The target is a DUF302 domain-containing protein from Acetatifactor.

Target sequence: MDRLAENQYKLDININQMKKVGFKFDHELEEYVYKFPVYKYNGIPLIFCKLGIDEDTKRIWFNVCDSNNILYSPYYYKEFGKNRIIPQIEKEILKVLNKLKATKVN

Starting nanobody, numbered sequentially along the chain: EVQLVESGGGLVQPGGSLRLSCAASGYTRGIRITGWYRQAPGKGREFVAAIDRFGGKIYADSVKGRFTISRDNSKNTVYLQMNSLRAEDTAVYYCAASPAGSFSMDYWGQGTQVTVSS

Modelled complex:
């Protein structure tokens, strides 16, 4: 199963459009970030995606982290085929990319 | 092109602390992940910690609770605060950076020596 590739989608919107769709300015990062849950257990969000847009290329990038801002290591380190949570994470990311009307590069 | 320069290494007693710095220059806007690796004599290079563009962090199990990675965007610098140091933390510490959302590191610093000895 192919993992959703970062830097393979574009979203060409300006700051006013970012604010309208739900991006919020993160003062520590000094960037606009769209944060959303990608996995819940018993209704409690446990894993989140933070998504941003490269201002120069308009390509999106994102991470997958827990509520303490620790990267969700199975997403990054190869528990891939045996971790049932990863397909759910990628499904939720794709839903958001589609909602934002991001387009695949190439 | 990105250049990475580590600093802050040195000699410290067990239980002591050091803070390593990794200053980045060049096209730093392209960096997605910055991390620290270390290599002890006679061993392979091992992952220590990383921080991504959104402040997401990850640590090797051997350093969790003792090491903290952080970033100062205004200085294009990533820090590794190392507390409760042990003899087994002795290594050359390397800063590395990836332009992708993976740990495939394209850019490497020259390394800084950390020695923990009584």
């Amino acid at each position: 199963m192919d993992r959703l590739a970062e830097n393979q989608y574009k979203l060409d919107i300006n700051i006013n459009q970012m604010k309208k769709v739900g991006f919020k300015f993160d003062h520590e990062l000094e960037e606009y970030v769209y944060k959303f849950p990608v996995y819940k257990y018993n209704g409690i969000p446990l894993i989140f995606c933070k998504l941003g847009i490269d201002e120069d290329t308009k390509r999106i990038w994102f991470n997958v982290c827990d509520s303490n801002n620790i990267l969700y290591s199975p997403y990054y380190y190869k528990e891939f085929g045996k971790n049932r949570i990863i397909p759910q994470i990628e499904k939720e990311i794709l839903k958001v990319l589609n909602k934002l009307k991001a387009t695949k590069v190439n | 092109e990105v250049q990475l320069v580590e600093s802050g290494g040195g000699l410290v007693q067990p239980g002591g602390s050091l803070r390593l710095s990794c200053a980045a220059s060049g096209y730093t806007r392209g960096i997605r992940i910055t991390g620290w690796y270390r290599q002890a004599p006679g061993k392979g290079r091992e992952f220590v910690a990383a921080i991504d563009r959104f402040g997401g962090k990850i640590y090797a199990d051997s350093v969790k609770g003792r090491f903290t990675i952080s970033r100062d965007n205004s200085k294009n610098t990533v820090y590794l605060q190392m507390n409760s140091l042990r003899a087994e933390d002795t290594a050359v510490y390397y800063c590395a950076a990836s332009p992708a959302g993976s740990f495939s590191m394209d850019y490497w610093g020259q390394g800084t020596q950390v020695t923990v000895s009584s």

Every structure and binding outcome here was predicted, and nothing was measured in the lab.

The first variant, D52->Y in the nanobody's CDR2, was predicted to impair binding severely. The aspartate had nestled against the target's N63 and hydrogen-bonded to it. With tyrosine there was no reliable pose to inspect, though a large ring may simply not fit this site. The starting design remained the parent sequence.

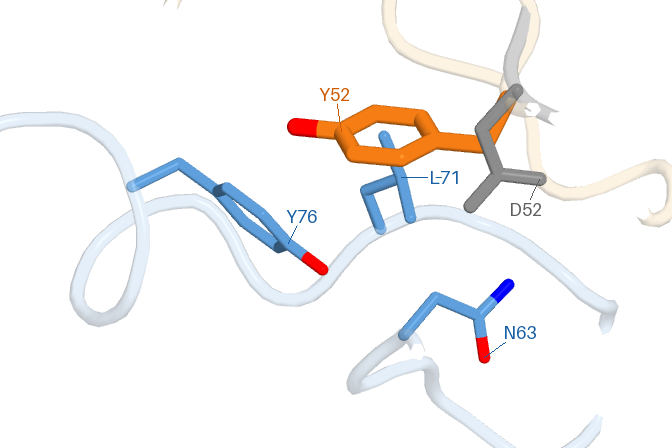
D52->Y laid onto the earlier pose near target N63, L71 and Y76, with the old side chain gray, the new one orange and target residues blue. Each close-up shows one of several predicted models, with close polar atoms joined by dashes; the text goes by what most predictions agree on, which may be fewer bonds.

With G30->S/K57->T, predicted affinity increased. Position 30 in CDR1 had no lasting contact with the target as either residue. Position 57 in CDR2 kept its backbone hydrogen bonds to the backbone of target N69 and L71. Threonine favors extended backbones and might have steadied that pairing, but the contacts don't explain the gain or show which mutation supplied it. Both entered the parent sequence.

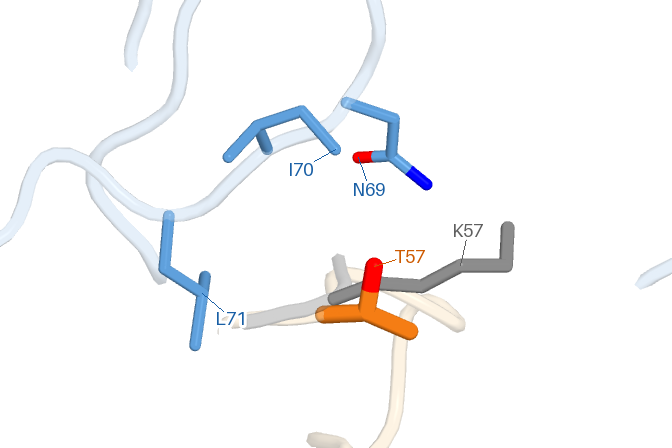
K57->T beside target N69, I70 and L71.

S102->T, in CDR3, was predicted to improve binding. Serine had only grazed the target's E6 and Y76, whereas threonine packed against A5 and E6 and hydrogen-bonded to E6. The nanobody's S104 picked up a hydrogen bond to E6 too. Threonine keeps the hydroxyl and adds a methyl group, which probably let it fill the space while still pairing with the glutamate. It was carried forward.

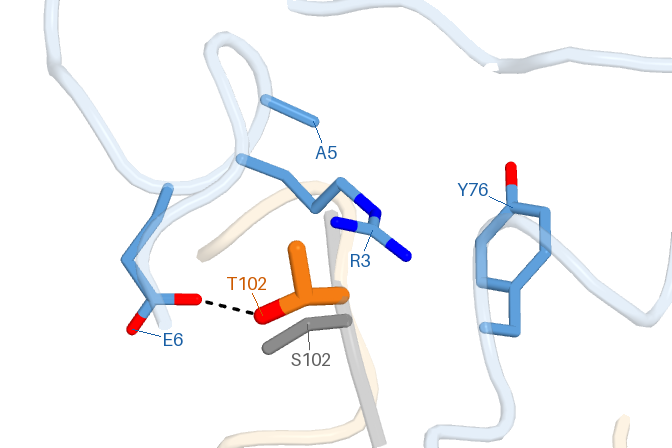
S102->T with target R3, A5, E6 and Y76.

R53->L/F54->S made the nanobody far less likely to bind, by the model. Leucine still leaned on target W61 but could not replace the arginine's salt bridge to E31. The phenylalanine had been surrounded by target L29, V33, K50, L51, W61 and N63, and serine traded that packing for hydrogen bonds to N63 and N69. Either the lost charge pair or the emptied, largely hydrophobic pocket could have been responsible.

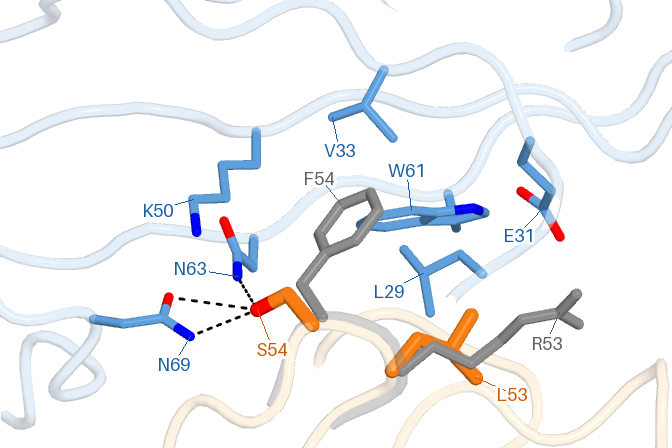
R53->L/F54->S among target L29, E31, V33, K50, W61, N63 and N69.

Predicted affinity decreased sharply with G101->V/T102->I in CDR3. The glycine's backbone had hydrogen-bonded to that of target A5, while valine rested on E6 and Y76 instead. Isoleucine, lacking a hydroxyl, gave up the threonine's contacts with A5 and E6 and only brushed Y76. The larger side chains seem to have unseated the loop, though their effects can't be separated here.

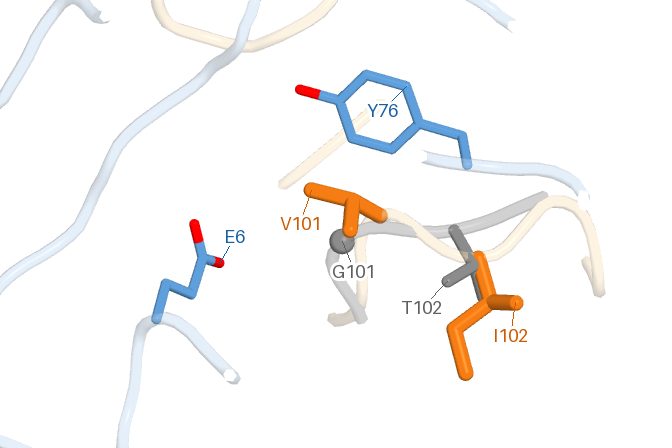
G101->V/T102->I near target E6 and Y76, with the old binder laid onto the new pose.

R53->Q was predicted to impair binding greatly. Glutamine packed against target L29 and W61, but a neutral amide cannot form a salt bridge with E31. The pose shifted, and the nanobody's R32 took over that pairing without rescuing the result. This suggested that the positive charge matters at position 53 specifically.

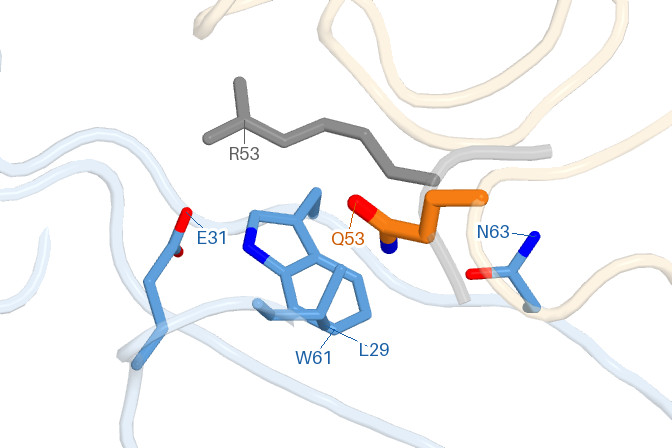
R53->Q with target L29, E31, W61 and N63.

By the model, I58->Y in CDR2 left the nanobody less likely to bind. Isoleucine had lain across target L71, S73 and Y77. Tyrosine added a hydrogen bond to S73 but lost Y77, as did the nanobody's framework residue F47. A compact aliphatic side chain probably matches this patch better than a long ring does.

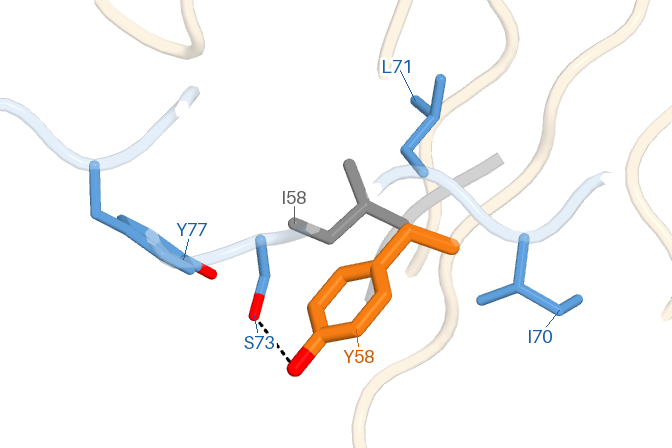
I58->Y against target I70, L71, S73 and Y77.

R32->Y/F103->H brought a large decrease in predicted affinity. In CDR1, the arginine had packed on target W61, and tyrosine extended this to E6 and F62, with a hydrogen bond to the F62 backbone. In CDR3, histidine exchanged the phenylalanine's contact with target Y77 for one with R3 and hydrogen-bonded to the Y76 backbone. However, the pose moved, and the nanobody's G101 and T102 lost their hold on target A5. The new contacts apparently came at the expense of more useful ones.

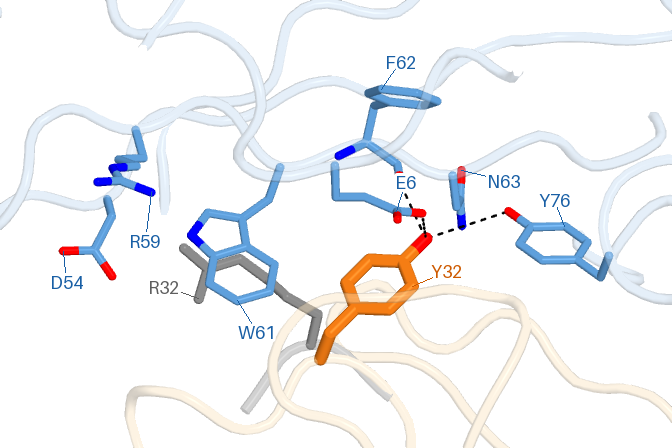
R32->Y near target E6, D54, R59, W61, F62, N63 and Y76.

T102->P was predicted to impair binding heavily. Proline packed on target Y76 rather than A5 and E6, and the hydrogen bonds from the nanobody's G101 and S104 disappeared too. With no hydroxyl and a constrained backbone, proline likely disturbed the whole tip of CDR3.

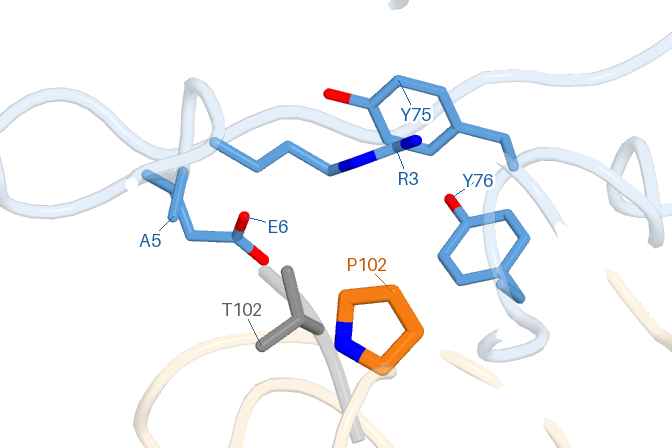
T102->P with target R3, A5, E6, Y75 and Y76.

G101->A made binding much less likely, by the model. Like valine before it, alanine touched target Y76 and lost the backbone hydrogen bond to A5, and the neighboring T102 also slipped off A5. Since a single methyl group was enough, the loop probably needs either glycine's small size or the backbone angles it allows.

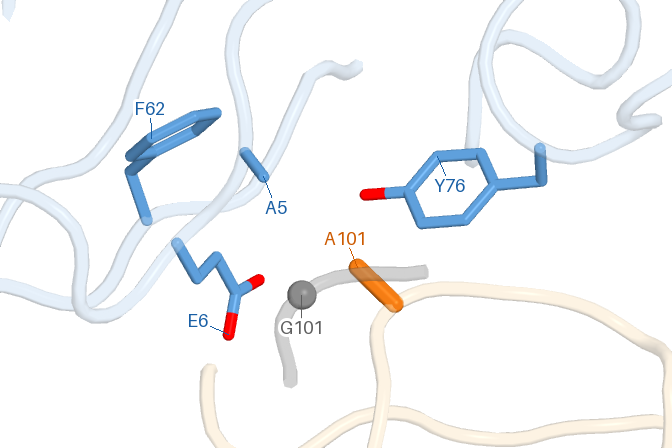
G101->A beside target A5, E6, F62 and Y76.

Predicted affinity was essentially unchanged by Y59->F/S104->H. Position 59 in CDR2 made no persistent target contact before or after. At 104 in CDR3, histidine only skimmed target E6, where serine had formed a hydrogen bond, so that bond appeared dispensable. The parent sequence stayed as it was.

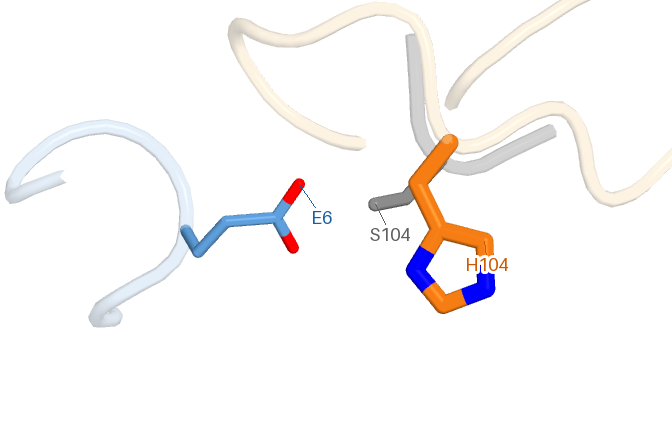
S104->H next to target E6.

S104->N was predicted to leave binding about the same. Asparagine's amide hydrogen-bonded to target E6, as serine's hydroxyl had. One small donor seemed as good as another, and serine was retained.

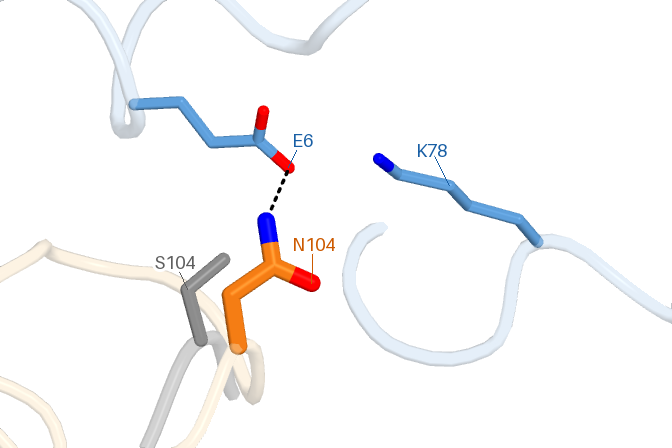
S104->N with target E6 and K78.

With Y27->R/I58->K, predicted affinity decreased steeply. The CDR1 tyrosine had only a glancing contact with the target's T57, and arginine made no stable contact. Lysine at 58 kept target L71 and hydrogen-bonded to S73, but both it and the nanobody's F47 lost Y77. This echoed tyrosine at 58 and suggested again that a polar bond is a poor substitute for packing there, although the mutation at 27 may have contributed.

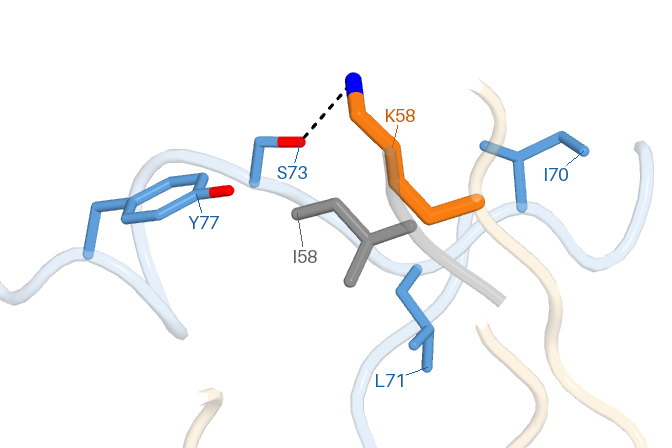
I58->K against target I70, L71, S73 and Y77.

T102->N was predicted to impair binding. Although asparagine can donate hydrogen bonds, it left target A5 and E6 and made only faint contact with Y76. The nanobody's G101 and S104 lost their hydrogen bonds as well. Taken with serine, isoleucine and proline, this implied that the site prefers threonine's combination of a short branched shape and a hydroxyl.

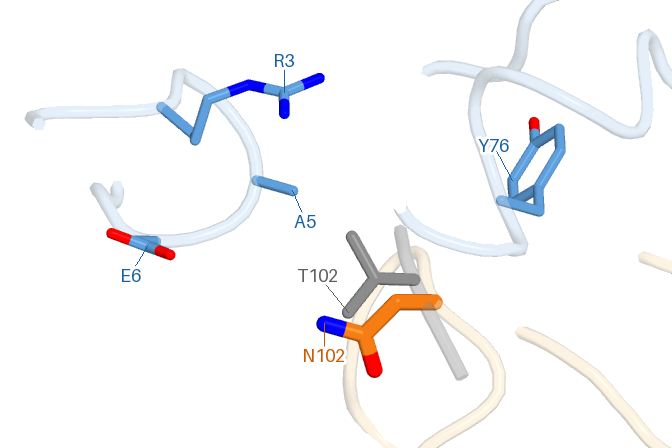
T102->N with target R3, A5, E6 and Y76.

The I33->F/A100->H variant was far less likely to bind, by the model. In CDR1, phenylalanine turned a marginal contact with target Y76 into packing on both L71 and Y76. In CDR3, alanine had sat against target E6, whereas histidine merely grazed M1, and the nanobody's G101 and T102 came away from A5. Added bulk at either position may have displaced the loop.

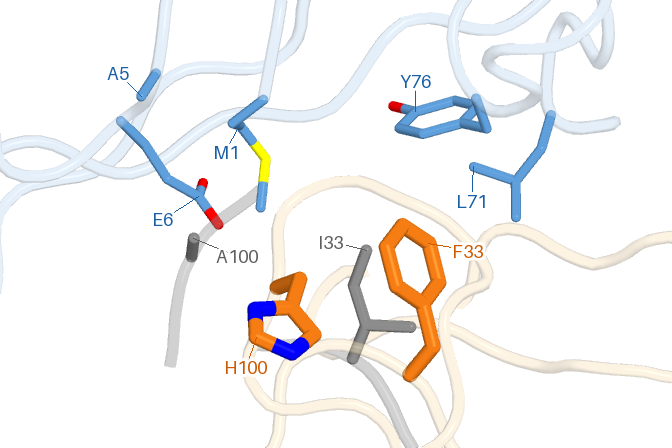
I33->F/A100->H near target M1, A5, E6, L71 and Y76.

R32->I/R53->W was predicted to impair binding drastically. Both arginines had packed on target W61, and R53 had also supplied the salt bridge to E31. The variant had no trustworthy pose, so its contacts could not be read, but the result was consistent with the other replacements that removed the charge at 53.

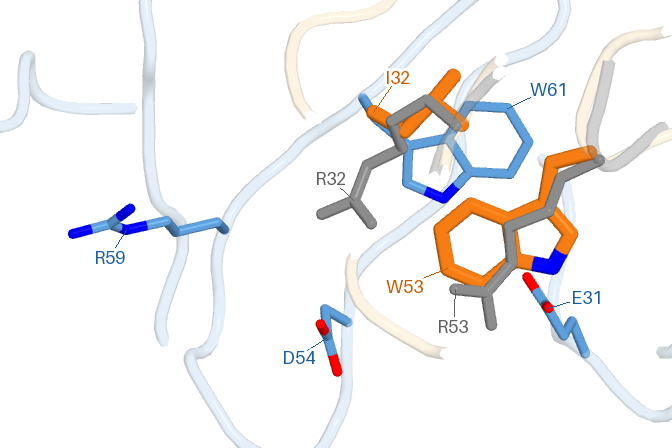
R32->I/R53->W laid onto the earlier pose near target E31, D54, R59 and W61.

S104->Y decreased predicted affinity. Tyrosine found no steady partner, and both position 104 and the nanobody's T102 lost their hydrogen bonds to target E6. Because histidine had been tolerated without such a bond at 104, the disturbance to T102 was the likelier cause.

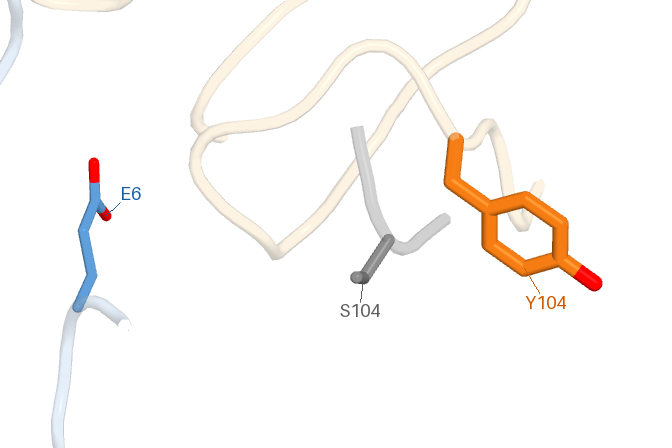
S104->Y near target E6.

D52->L left the nanobody much less likely to bind, by the model. As with tyrosine, no dependable pose emerged. Leucine is close to aspartate in shape but cannot hydrogen-bond to target N63 through its side chain, which suggested that this site needs the polar group as well as a good fit.

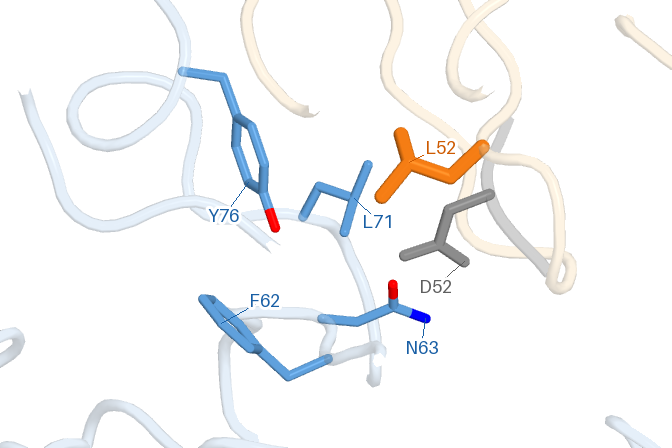
D52->L with target F62, N63, L71 and Y76.

G56->A/I58->L, both in CDR2, was predicted to improve binding. Glycine had scarcely reached target N69 and L71, while alanine packed against both. Leucine preserved the isoleucine's contacts with L71, S73 and Y77, and the nanobody's F103 also came to rest on L71. Fuller packing around that target leucine plausibly outweighed a lost hydrogen bond between the nanobody's F54 backbone and target N69. Neither mutation was tested alone, and both were kept.

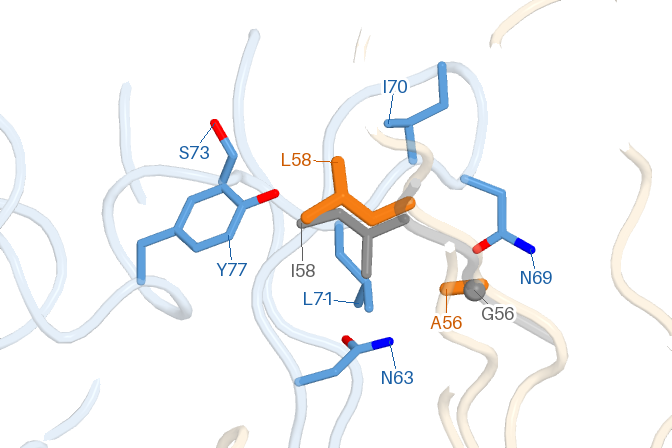
G56->A/I58->L among target N63, N69, I70, L71, S73 and Y77.

That variant was the best design overall, carrying G30->S/G56->A/K57->T/I58->L/S102->T. Its interface was modelled with confidence, and its predicted affinity was far higher than that of the starting nanobody.

Final sequence: EVQLVESGGGLVQPGGSLRLSCAASGYTRSIRITGWYRQAPGKGREFVAAIDRFGATLYADSVKGRFTISRDNSKNTVYLQMNSLRAEDTAVYYCAASPAGTFSMDYWGQGTQVTVSS

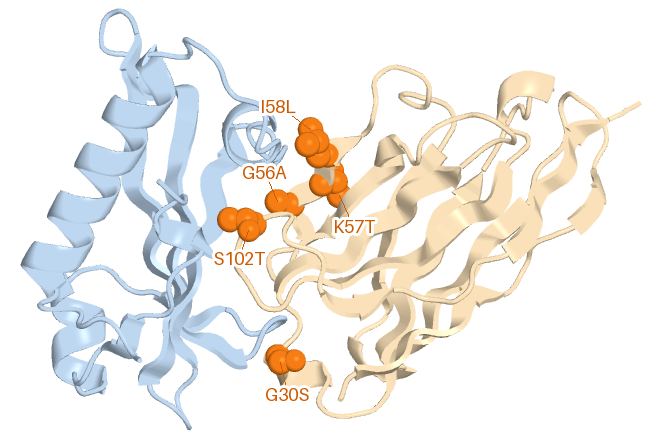
The final complex, with the target pale blue, the binder pale orange and side chains that differ from the start as orange spheres.

Against this target, the predictions favor an interface anchored by CDR2. They favor aspartate at 52 to hydrogen-bond with target N63, and arginine at 53 to pair with E31 and lie on W61. Phenylalanine at 54 fills the pocket lined by target L29, V33, K50, L51 and W61, although it was never replaced on its own. Further along, the preferred arrangement has alanine at 56, a backbone at 57 paired with target N69 and L71, and a branched aliphatic residue at 58 that reaches Y77.

In CDR3, the predictions favor small residues against target A5 and E6, especially glycine at 101 and threonine at 102, with some freedom at 104. Around this core, the final nanobody's R29 formed salt bridges with target D54 and D56, its R32 rested on W61, and its I33, F47 and F103 covered the patch made by target L71, Y76 and Y77.

The changes to avoid, by the model, are removing the charge at 52 or 53, adding a side chain at 101, placing tyrosine at 104, and trading the packing at 58 for a hydrogen bond. Bulky replacements often made new contacts while displacing existing ones, and the predicted gains came from modest mutations that left the established fit largely intact.